# A two-helix minibinder on a flavodoxin domain-containing protein

The surface covered by this binder consists of a short N-terminal helix and neighboring loops rich in proline and glycine. It belongs to a flavodoxin domain-containing protein from Actinomycetes, and the sequence shown may be one domain of that protein.

Target sequence: MPQQVLESGLPPLWWVGCHGGAGVTTLATMTNLGAEMGAAWPQVPPDWRIQPVVLVARGSASGLRAATGAAEQWRARAVANVRVLGLVVVAASPKRPPKVVTERLQLLGGWLPTILRVGWVDALLAADNPLDVGVPPDVEAVRHRFQKILNDEVGAP

Starting minibinder, 67 residues: SEEELEELKRLYIDKKRKKAEKFKRWIEEEGSKMSEGQLRSAKLTSKGYFKYLERVYQQAEAAIAAQ

In silico complex, binder last:
């Protein structure tokens, strides 16, 4: 089987917000990995390869409800030509998440391959820091994990 | 050399830009056949793709300027 050829003109992945204000611009900029979308699935010409996607949502009840809806669409094959690599949950407040949020995350873990969290302090640092200051640890962990997932998929025949 | 690396970066960015321009043309040519939702998503995808390319280009320019 021929090695899958990387399309040099395409982003390595798309950051898809499950709702407005999820944090996709910050993640795309700070990770330097992939392109940002608003709250929409990428729609590309049909001859392009399957588009890797990472979902992004705030760690609130409404944010995770939106994430659940997006995950269900993909699992039900209602969205063509994408492969969801995981979900990034960006903390919505400094307080510990409510139990309903934690329980929703556990359910999503059964549907999605990877769920990573960006904590409240790192979310604030990401919003305030220029690119040349440094990447907060939780954001760097997100970059590292998805970069590794992408590298493993490209290198596997 | 550094001059050769700079030229390769510019050629790589040019190839990405050409692909993004072909994508935009695809939207123009096929948009009347898309549902309203599909067309909106395609336009948003095009915007995100061009924004990504702008970031890649700015990073390449900054790296060249720092050399």
């Amino acid at each position: 089987m021929p090695q899958q050829v990387l399309e040099s003109g395409l982003p390595p992945l798309w950051w898809v917000g499950c709702h407005g204000g999820a944090g996709v611009t910050t993640l795309a900029t700070m990770t330097n990995l992939g392109a940002e979308m608003g709250a929409a699935w990428p729609q590309v010409p049909p001859d392009w390869r399957i588009q890797p996607v990472v979902l992004v949502a705030r760690g609130s009840a409404s944010g995770l409800r939106a994430a659940t809806g997006a995950a269900e669409q993909w699992r039900a094959r209602a969205v063509a030509n994408v492969r969801v690599l995981g979900l990034v949950v960006v903390a919505a407040s400094p307080k510990r998440p409510p139990k309903v949020v934690t329980e929703r995350l556990q359910l999503l873990g059964g549907w999605l391959p990877t769920i990573l969290r960006v904590g409240w302090v790192d979310a604030l640092l990401a919003a305030d820091n220029p690119l040349d200051v440094g990447v907060p640890p939780d954001v760097e962990a997100v970059r590292h994990r998805f970069q590794k997932i992408l590298n493993d998929e490209v290198g596997a025949p | 050399s550094e001059e050769e690396l700079e030229e390769l970066k510019r050629l790589y960015i040019d190839k990405k830009r050409k692909k993004a321009e072909k994508f935009k043309r695809w939207i123009e040519e096929e948009g009347s056949k898309m549902s309203e939702g599909q067309l909106r998503s395609a336009k948003l995808t095009s915007k995100g793709y061009f924004k990504y390319l702008e970031r890649v280009y700015q990073q390449a320019e900054a790296a060249i300027a720092a050399q």

The binder's first helix runs from target Ser8 and Gly9 to the loop spanning Val44 to Trp48. Its second helix crosses target Pro11, Pro12 and parts of the segment from Asn32 to Gln43. All structures and outcomes here come from computational prediction, so real binding may differ.

Each variant carries several swaps in the binder and is compared with the working design, the highest-ranked sequence so far.

## The patch around target Gly9 to Pro12

The first variant changes lysine 19 to alanine, leucine 44 to valine and tyrosine 49 to arginine. Lys19 lies against target Gly9, Leu10 and Trp48, and Leu44 grazes target Met37 and Ala40. Tyr49 hydrogen-bonds to the target's Gly9 backbone and meets its Leu10, Pro11 and Trp48. The variant ranks about the same, so the start remains the working design. Ala19 has no lasting contact and binder Phe23 loses its packing, but Arg49 keeps the hydrogen bond and binder Lys15 reaches target Leu6 and Glu7, which may compensate.

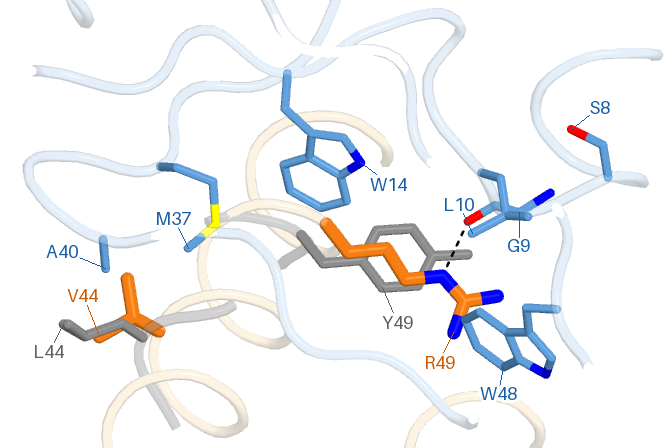
Tyrosine 49 to arginine and leucine 44 to valine near target Gly9, Met37 and Trp48, with old side chains gray, new ones orange and target residues blue. The close-ups each come from a single predicted structure, whose polar contacts are dashed; only those that persist from model to model count as bonds in the text.

Next come lysine 15 to leucine and tyrosine 52 to tryptophan. Lys15, on the first helix, has no steady partner, while Tyr52, on the second, covers target Pro11, Pro12, Gly34 and Ala35. This variant is expected to be a far stronger binder and becomes the working design. Leu15 rests on target Leu6 and Gly9, and Trp52 extends the tyrosine's footprint to target Val5, Gly9 and Leu10. The broader ring probably suits this largely nonpolar patch, although either swap could contribute.

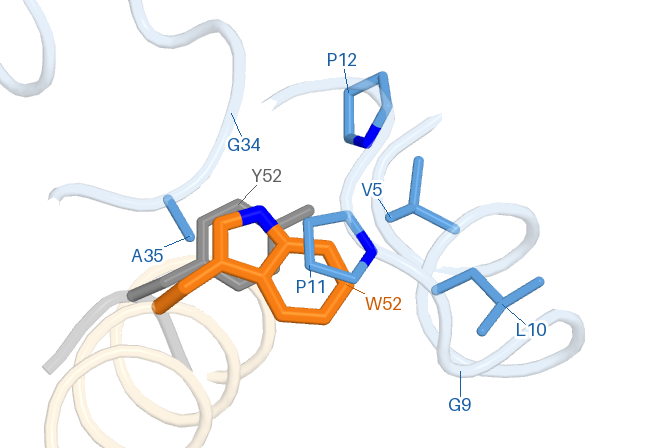
Tyrosine 52 to tryptophan among target Val5, Gly9 to Pro12, Gly34 and Ala35.

Tyrosine 12 to isoleucine and alanine 42 to aspartate alter residues that only brush target Leu6 and Gln43, respectively. The pair ranks far lower, and the binder cannot be placed reliably on the target. A carboxylate at the interface might be costly to strip of water, but the faint original contacts do not explain the result.

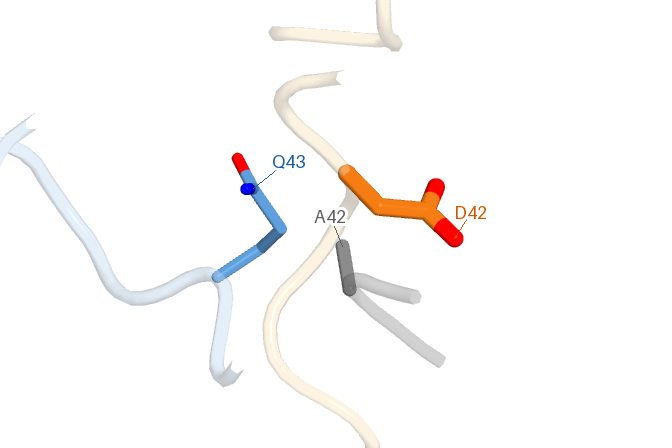
Alanine 42 to aspartate beside target Gln43, with the variant laid onto the working design's pose.

## The loops bearing target Glu36 and Trp48

One variant combines phenylalanine 23 to leucine, lysine 51 to arginine and arginine 55 to isoleucine. Phe23 sits against target Pro45 and Trp48, Lys51 forms a salt bridge with target Glu36, and Arg55 hydrogen-bonds to the target's Gly34 backbone. These swaps are predicted to destabilize the complex greatly. The binder shifts, Leu23 retains only target Trp48, and Ile55 cannot make the hydrogen bond. Since Arg51 preserves the salt bridge, the other swaps are the likelier causes.

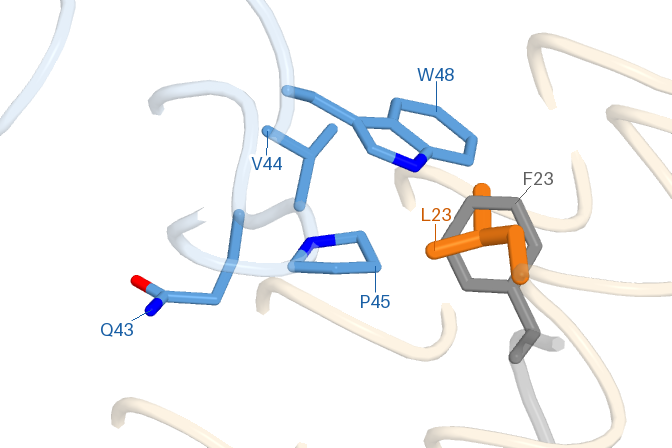
Phenylalanine 23 to leucine near target Gln43, Val44, Pro45 and Trp48.

Another changes lysine 51 to tyrosine, tryptophan 52 to serine and valine 56 to serine. The old residues supply the salt bridge, the ring over target Pro11 and Pro12, and packing against target Pro2, Val5 and Leu6. A much weaker binder is expected. Tyr51 finds no steady partner and Ser56 hardly reaches the target helix. Ser52 hydrogen-bonds to the target's Gly34 backbone and touches its Ala35, apparently too little to replace the lost packing and charge pair.

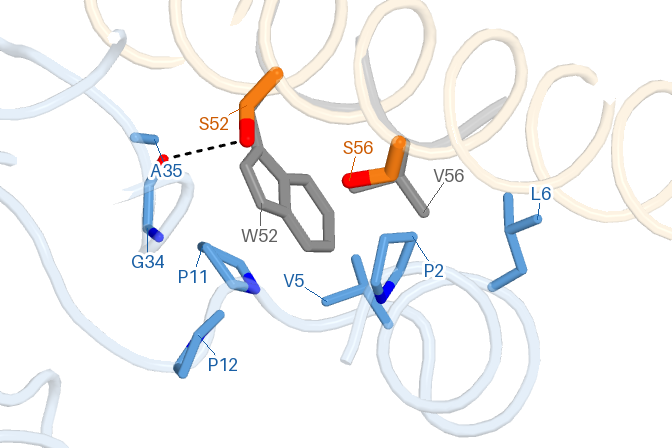
Tryptophan 52 to serine and valine 56 to serine near target Pro2, Val5, Leu6, Pro11, Gly34 and Ala35.

Phenylalanine 23 to methionine and tryptophan 52 to phenylalanine exchange the ring on target Pro45 and Trp48 and the ring on target Pro11 and Pro12. The variant ranks far lower. The binder moves, and neither new side chain holds a contact. Both are still hydrophobic, which suggests that size and shape matter at one or both sites.

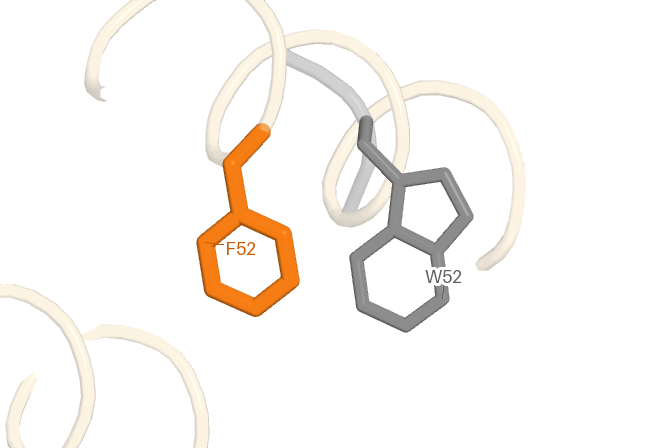
Tryptophan 52 to phenylalanine, with the old binder laid onto the new pose and no target residue drawn.

## Along the second helix and its flanks

Serine 41 to asparagine and threonine 45 to serine both affect residues touching target Gln43. Thr45 hydrogen-bonds to that residue's backbone and also fits against target Trp14, Met37 and Pro42. Predicted stability is essentially unchanged, and the swaps are not kept. Asn41 makes only glancing contacts. Ser45 loses most of the packing but retains the hydrogen bond, so the hydroxyl may matter more than threonine's methyl group.

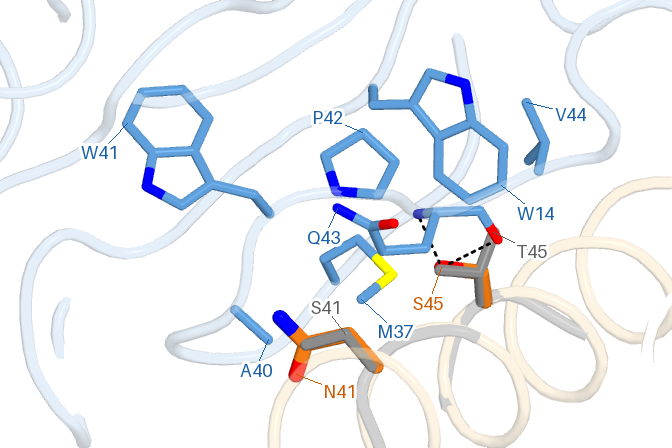
Threonine 45 to serine and serine 41 to asparagine near target Trp14, Met37, Pro42 and Gln43.

The next swaps are leucine 11 to arginine and tyrosine 49 to glutamate. Leu11 skims the target's N-terminal helix, while Tyr49 bonds to the target's Gly9 backbone and lies against its Pro11 and Trp48. Together they are predicted to destabilize the complex severely. Arg11 hydrogen-bonds to target Gln3, and Glu49 gains a salt bridge with target Arg49 and a hydrogen bond to target Gln51. These may not repay the lost bond to target Gly9, which arginine at binder position 49 preserves.

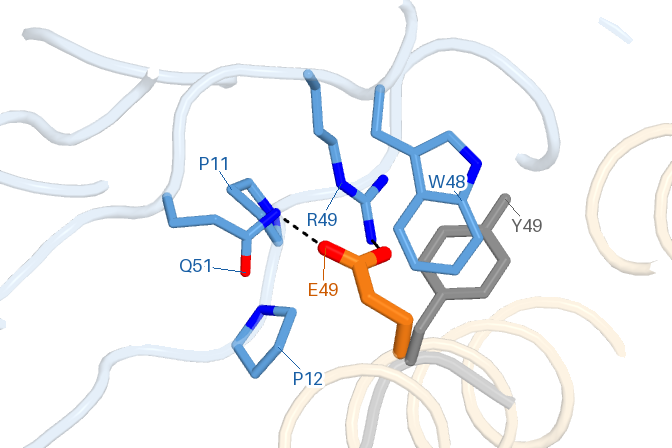
Tyrosine 49 to glutamate near target Pro12, Trp48, Arg49 and Gln51, with the old binder laid onto the new pose.

Alanine 42 to phenylalanine and leucine 44 to lysine replace residues in light contact with the target, the first with its Gln43 and the second with its Met37 and Ala40. The variant ranks about level with the working design, which stays. Both new side chains remain at the fringe, where there seems to be room for a ring and a charge.

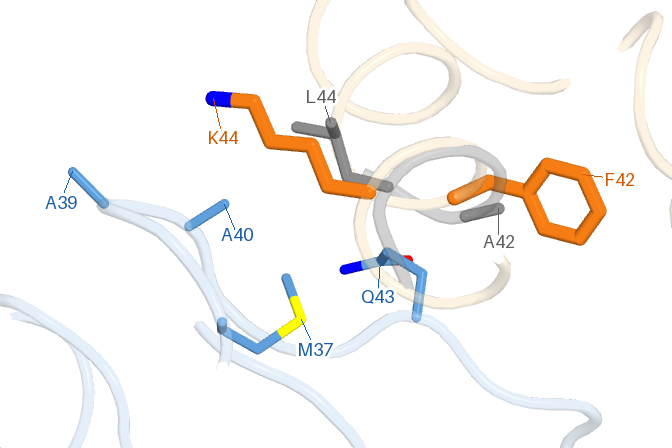
Leucine 44 to lysine and alanine 42 to phenylalanine beside target Met37, Ala39, Ala40 and Gln43.

Lysine 19 to leucine is paired with tryptophan 52 to asparagine. Lys19 leans on target Trp48, and Trp52 spans the patch around target Pro11. The result is expected to be a weaker binder. Leu19 makes only faint contact, while Asn52 hydrogen-bonds to the target's Gly9 backbone and packs against its Pro11 alone. Again, a small polar residue appears to be a poor substitute for a broad ring.

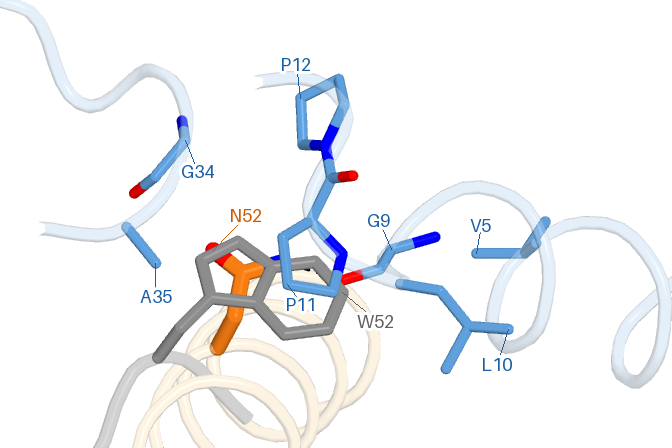
Tryptophan 52 to asparagine among target Val5, Gly9 to Pro12, Gly34 and Ala35.

## The first helix and the target loop from Gln43 to Trp48

The following variant changes tryptophan 26 to phenylalanine and arginine 55 to lysine. Trp26 lies along target Gln43 to Pro46, and Arg55 bonds to the target's Gly34 backbone. It ranks higher, and both swaps are carried forward. Phe26 covers the same loop residues, while Lys55 gives up the hydrogen bond and merely skims target Ala28, Thr29 and Asn32. The smaller ring may fit more comfortably, but the contacts do not explain the gain.

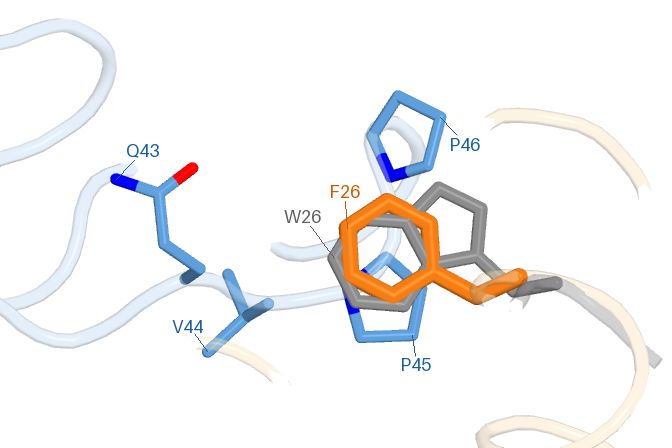
Tryptophan 26 to phenylalanine against target Gln43, Val44, Pro45 and Pro46.

Tyrosine 12 to phenylalanine and lysine 19 to leucine remove polar groups from the first helix, where Tyr12 grazes target Leu6 and Lys19 meets target Trp48. The pair is predicted to destabilize the complex. Phe12 has no steady contact, and Leu19 still touches target Trp48. Other contacts are both gained and lost, leaving the cause unclear.

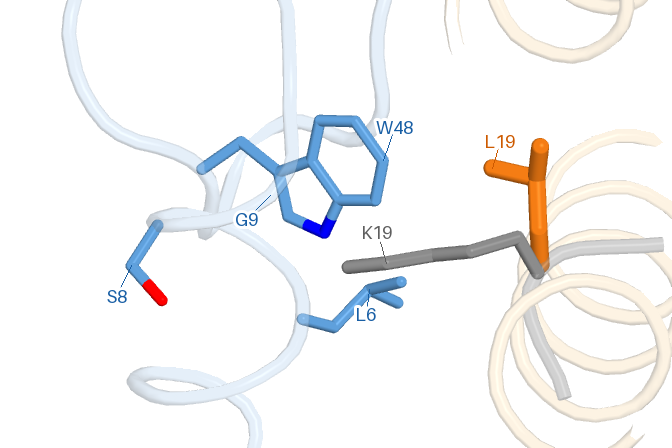
Lysine 19 to leucine near target Leu6, Ser8, Gly9 and Trp48.

## The target segment from Asn32 to Met37 and its surroundings

Glycine 48 to tyrosine, tryptophan 52 to glutamine and glutamine 59 to leucine follow one face of the second helix. Gly48 scarcely meets target Trp14, Ala35 and Glu36, Trp52 covers its proline patch, and Gln59 hydrogen-bonds to target Asn32. This combination ranks lower. Tyr48 gains packing against target Trp14 and Glu36, but Gln52 reaches only target Pro12 and Gly34, Leu59 has no partner, and binder Tyr49 loses its backbone hydrogen bond. The losses probably outweigh the added ring.

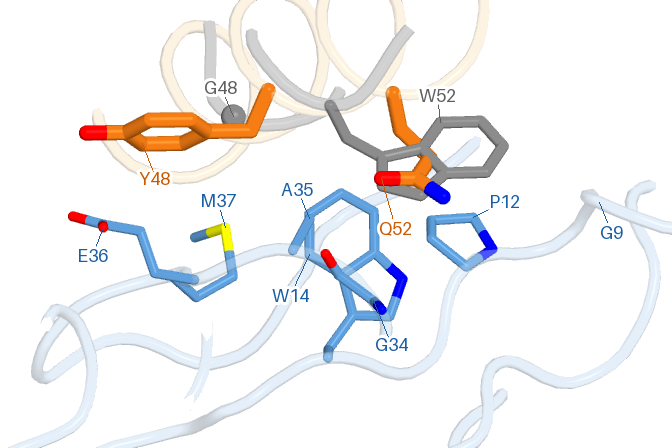
Tryptophan 52 to glutamine and glycine 48 to tyrosine near target Pro12, Trp14, Gly34 and Glu36.

Alanine 42 to serine accompanies lysine 51 to tyrosine. Ala42 lies just within reach of target Gln43, and Lys51 pairs with target Glu36. The variant is expected to be a far weaker binder, and no dependable arrangement of the complex emerges. Position 42 accepts phenylalanine in another variant, whereas both variants with Tyr51 fare badly, so losing the positive charge is a plausible cause.

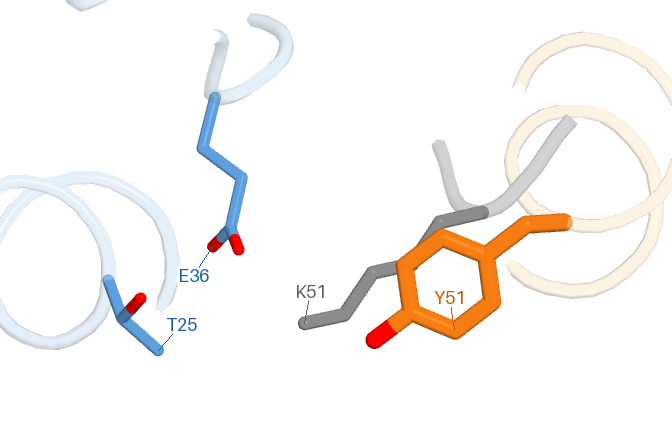
Lysine 51 to tyrosine near target Thr25 and Glu36, with the variant laid onto the working design's pose.

Tryptophan 52 to phenylalanine now comes with glutamine 59 to lysine, altering the ring over target Gly9 to Pro12 and the hydrogen-bond partner of target Asn32. The variant ranks lower. Phe52 keeps much of the patch and touches target Val5, but misses target Gly9 and Leu10. Lys59 meets target Asn32 without a hydrogen bond. Either loss could be responsible, despite a new salt bridge between binder Lys55 and target Glu36.

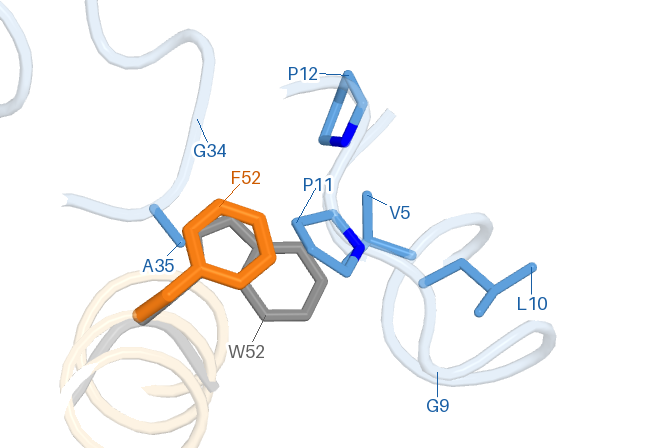
Tryptophan 52 to phenylalanine among target Val5, Gly9 to Pro12, Gly34 and Ala35.

Threonine 45 to asparagine, valine 56 to methionine and alanine 60 to tryptophan come together. Thr45 bonds to the target's Gln43 backbone and packs beside it, Val56 touches target Val5, and Ala60 touches target Pro2. The swaps are predicted to destabilize the complex sharply, leaving the binder's position uncertain. Larger side chains may crowd sites already in contact, though no single swap can be blamed.

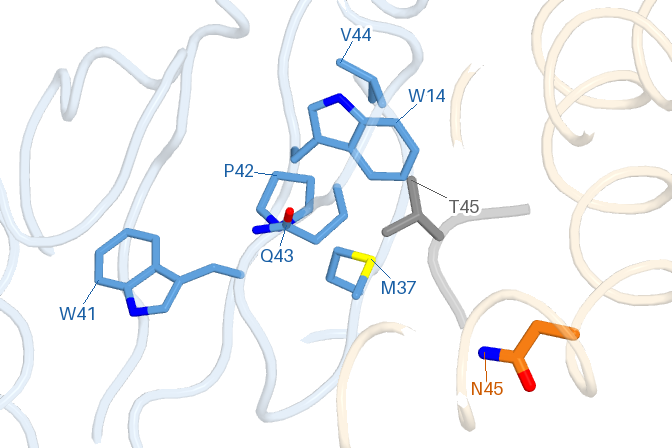
Threonine 45 to asparagine near target Trp14, Met37, Pro42 and Gln43, with the variant laid onto the working design's pose.

Another variant changes leucine 15 to lysine, glycine 48 to glutamine and lysine 55 to arginine. Leu15 rests on target Leu6 and Gly9, while Gly48 and Lys55 make only light contacts, including target Glu36 and Asn32, respectively. It is expected to be a stronger binder and becomes the working design. Lys15 hydrogen-bonds to the backbone of target Glu7, Gln48 does the same with target Glu36, and Arg55 stays peripheral. The new bonds may account for the gain, perhaps helped by glutamine favoring a helix more than glycine does.

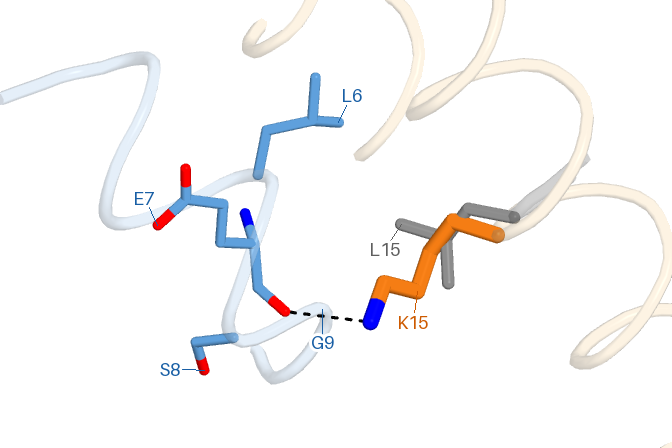
Leucine 15 to lysine beside target Leu6, Glu7, Ser8 and Gly9.

## The whole interface

This working design is the best of the series and ranks far higher than the start. Positions 15 and 55 are back to their starting residues, so the net swaps are tryptophan 26 to phenylalanine, glycine 48 to glutamine and tyrosine 52 to tryptophan.

Final sequence: SEEELEELKRLYIDKKRKKAEKFKRFIEEEGSKMSEGQLRSAKLTSKQYFKWLERVYQQAEAAIAAQ

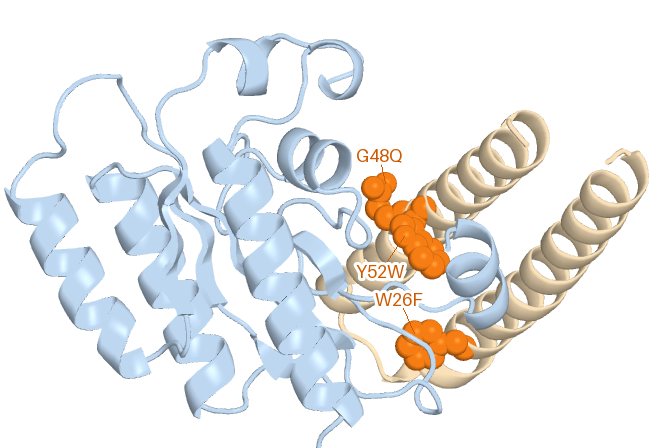
The final complex, with the target pale blue, the binder pale orange and side chains that differ from the start shown as orange spheres.

The predictions favor aromatic rings laid over the target's proline-rich loops. Binder Trp52 covers the patch around target Pro11 and Pro12, and every variant replacing it ranks lower, although each also carries other swaps. Binder Phe23 and Phe26 cover the loop around target Pro45, while the compact, nonpolar Val56 and Ala60 fit against the target's N-terminal helix.

Around this packing, the predictions favor side chains that hydrogen-bond to the target backbone: binder Lys15 to Glu7, Thr45 to Gln43, Gln48 to Glu36 and Tyr49 to Gly9. Serine at 45 and arginine at 49 keep those bonds and appear tolerated. Binder Lys51 opposite target Glu36 and Gln59 beside target Asn32 add further polar contacts, while binder position 44 accepts varied side chains.

With the caution that no swap is tested alone, the predictions argue against smaller or polar residues at binder position 52, loss of the ring at 23, leucine at 19, tyrosine at 51, acidic residues at 42 or 49, and added bulk at 45, 56 and 60 together.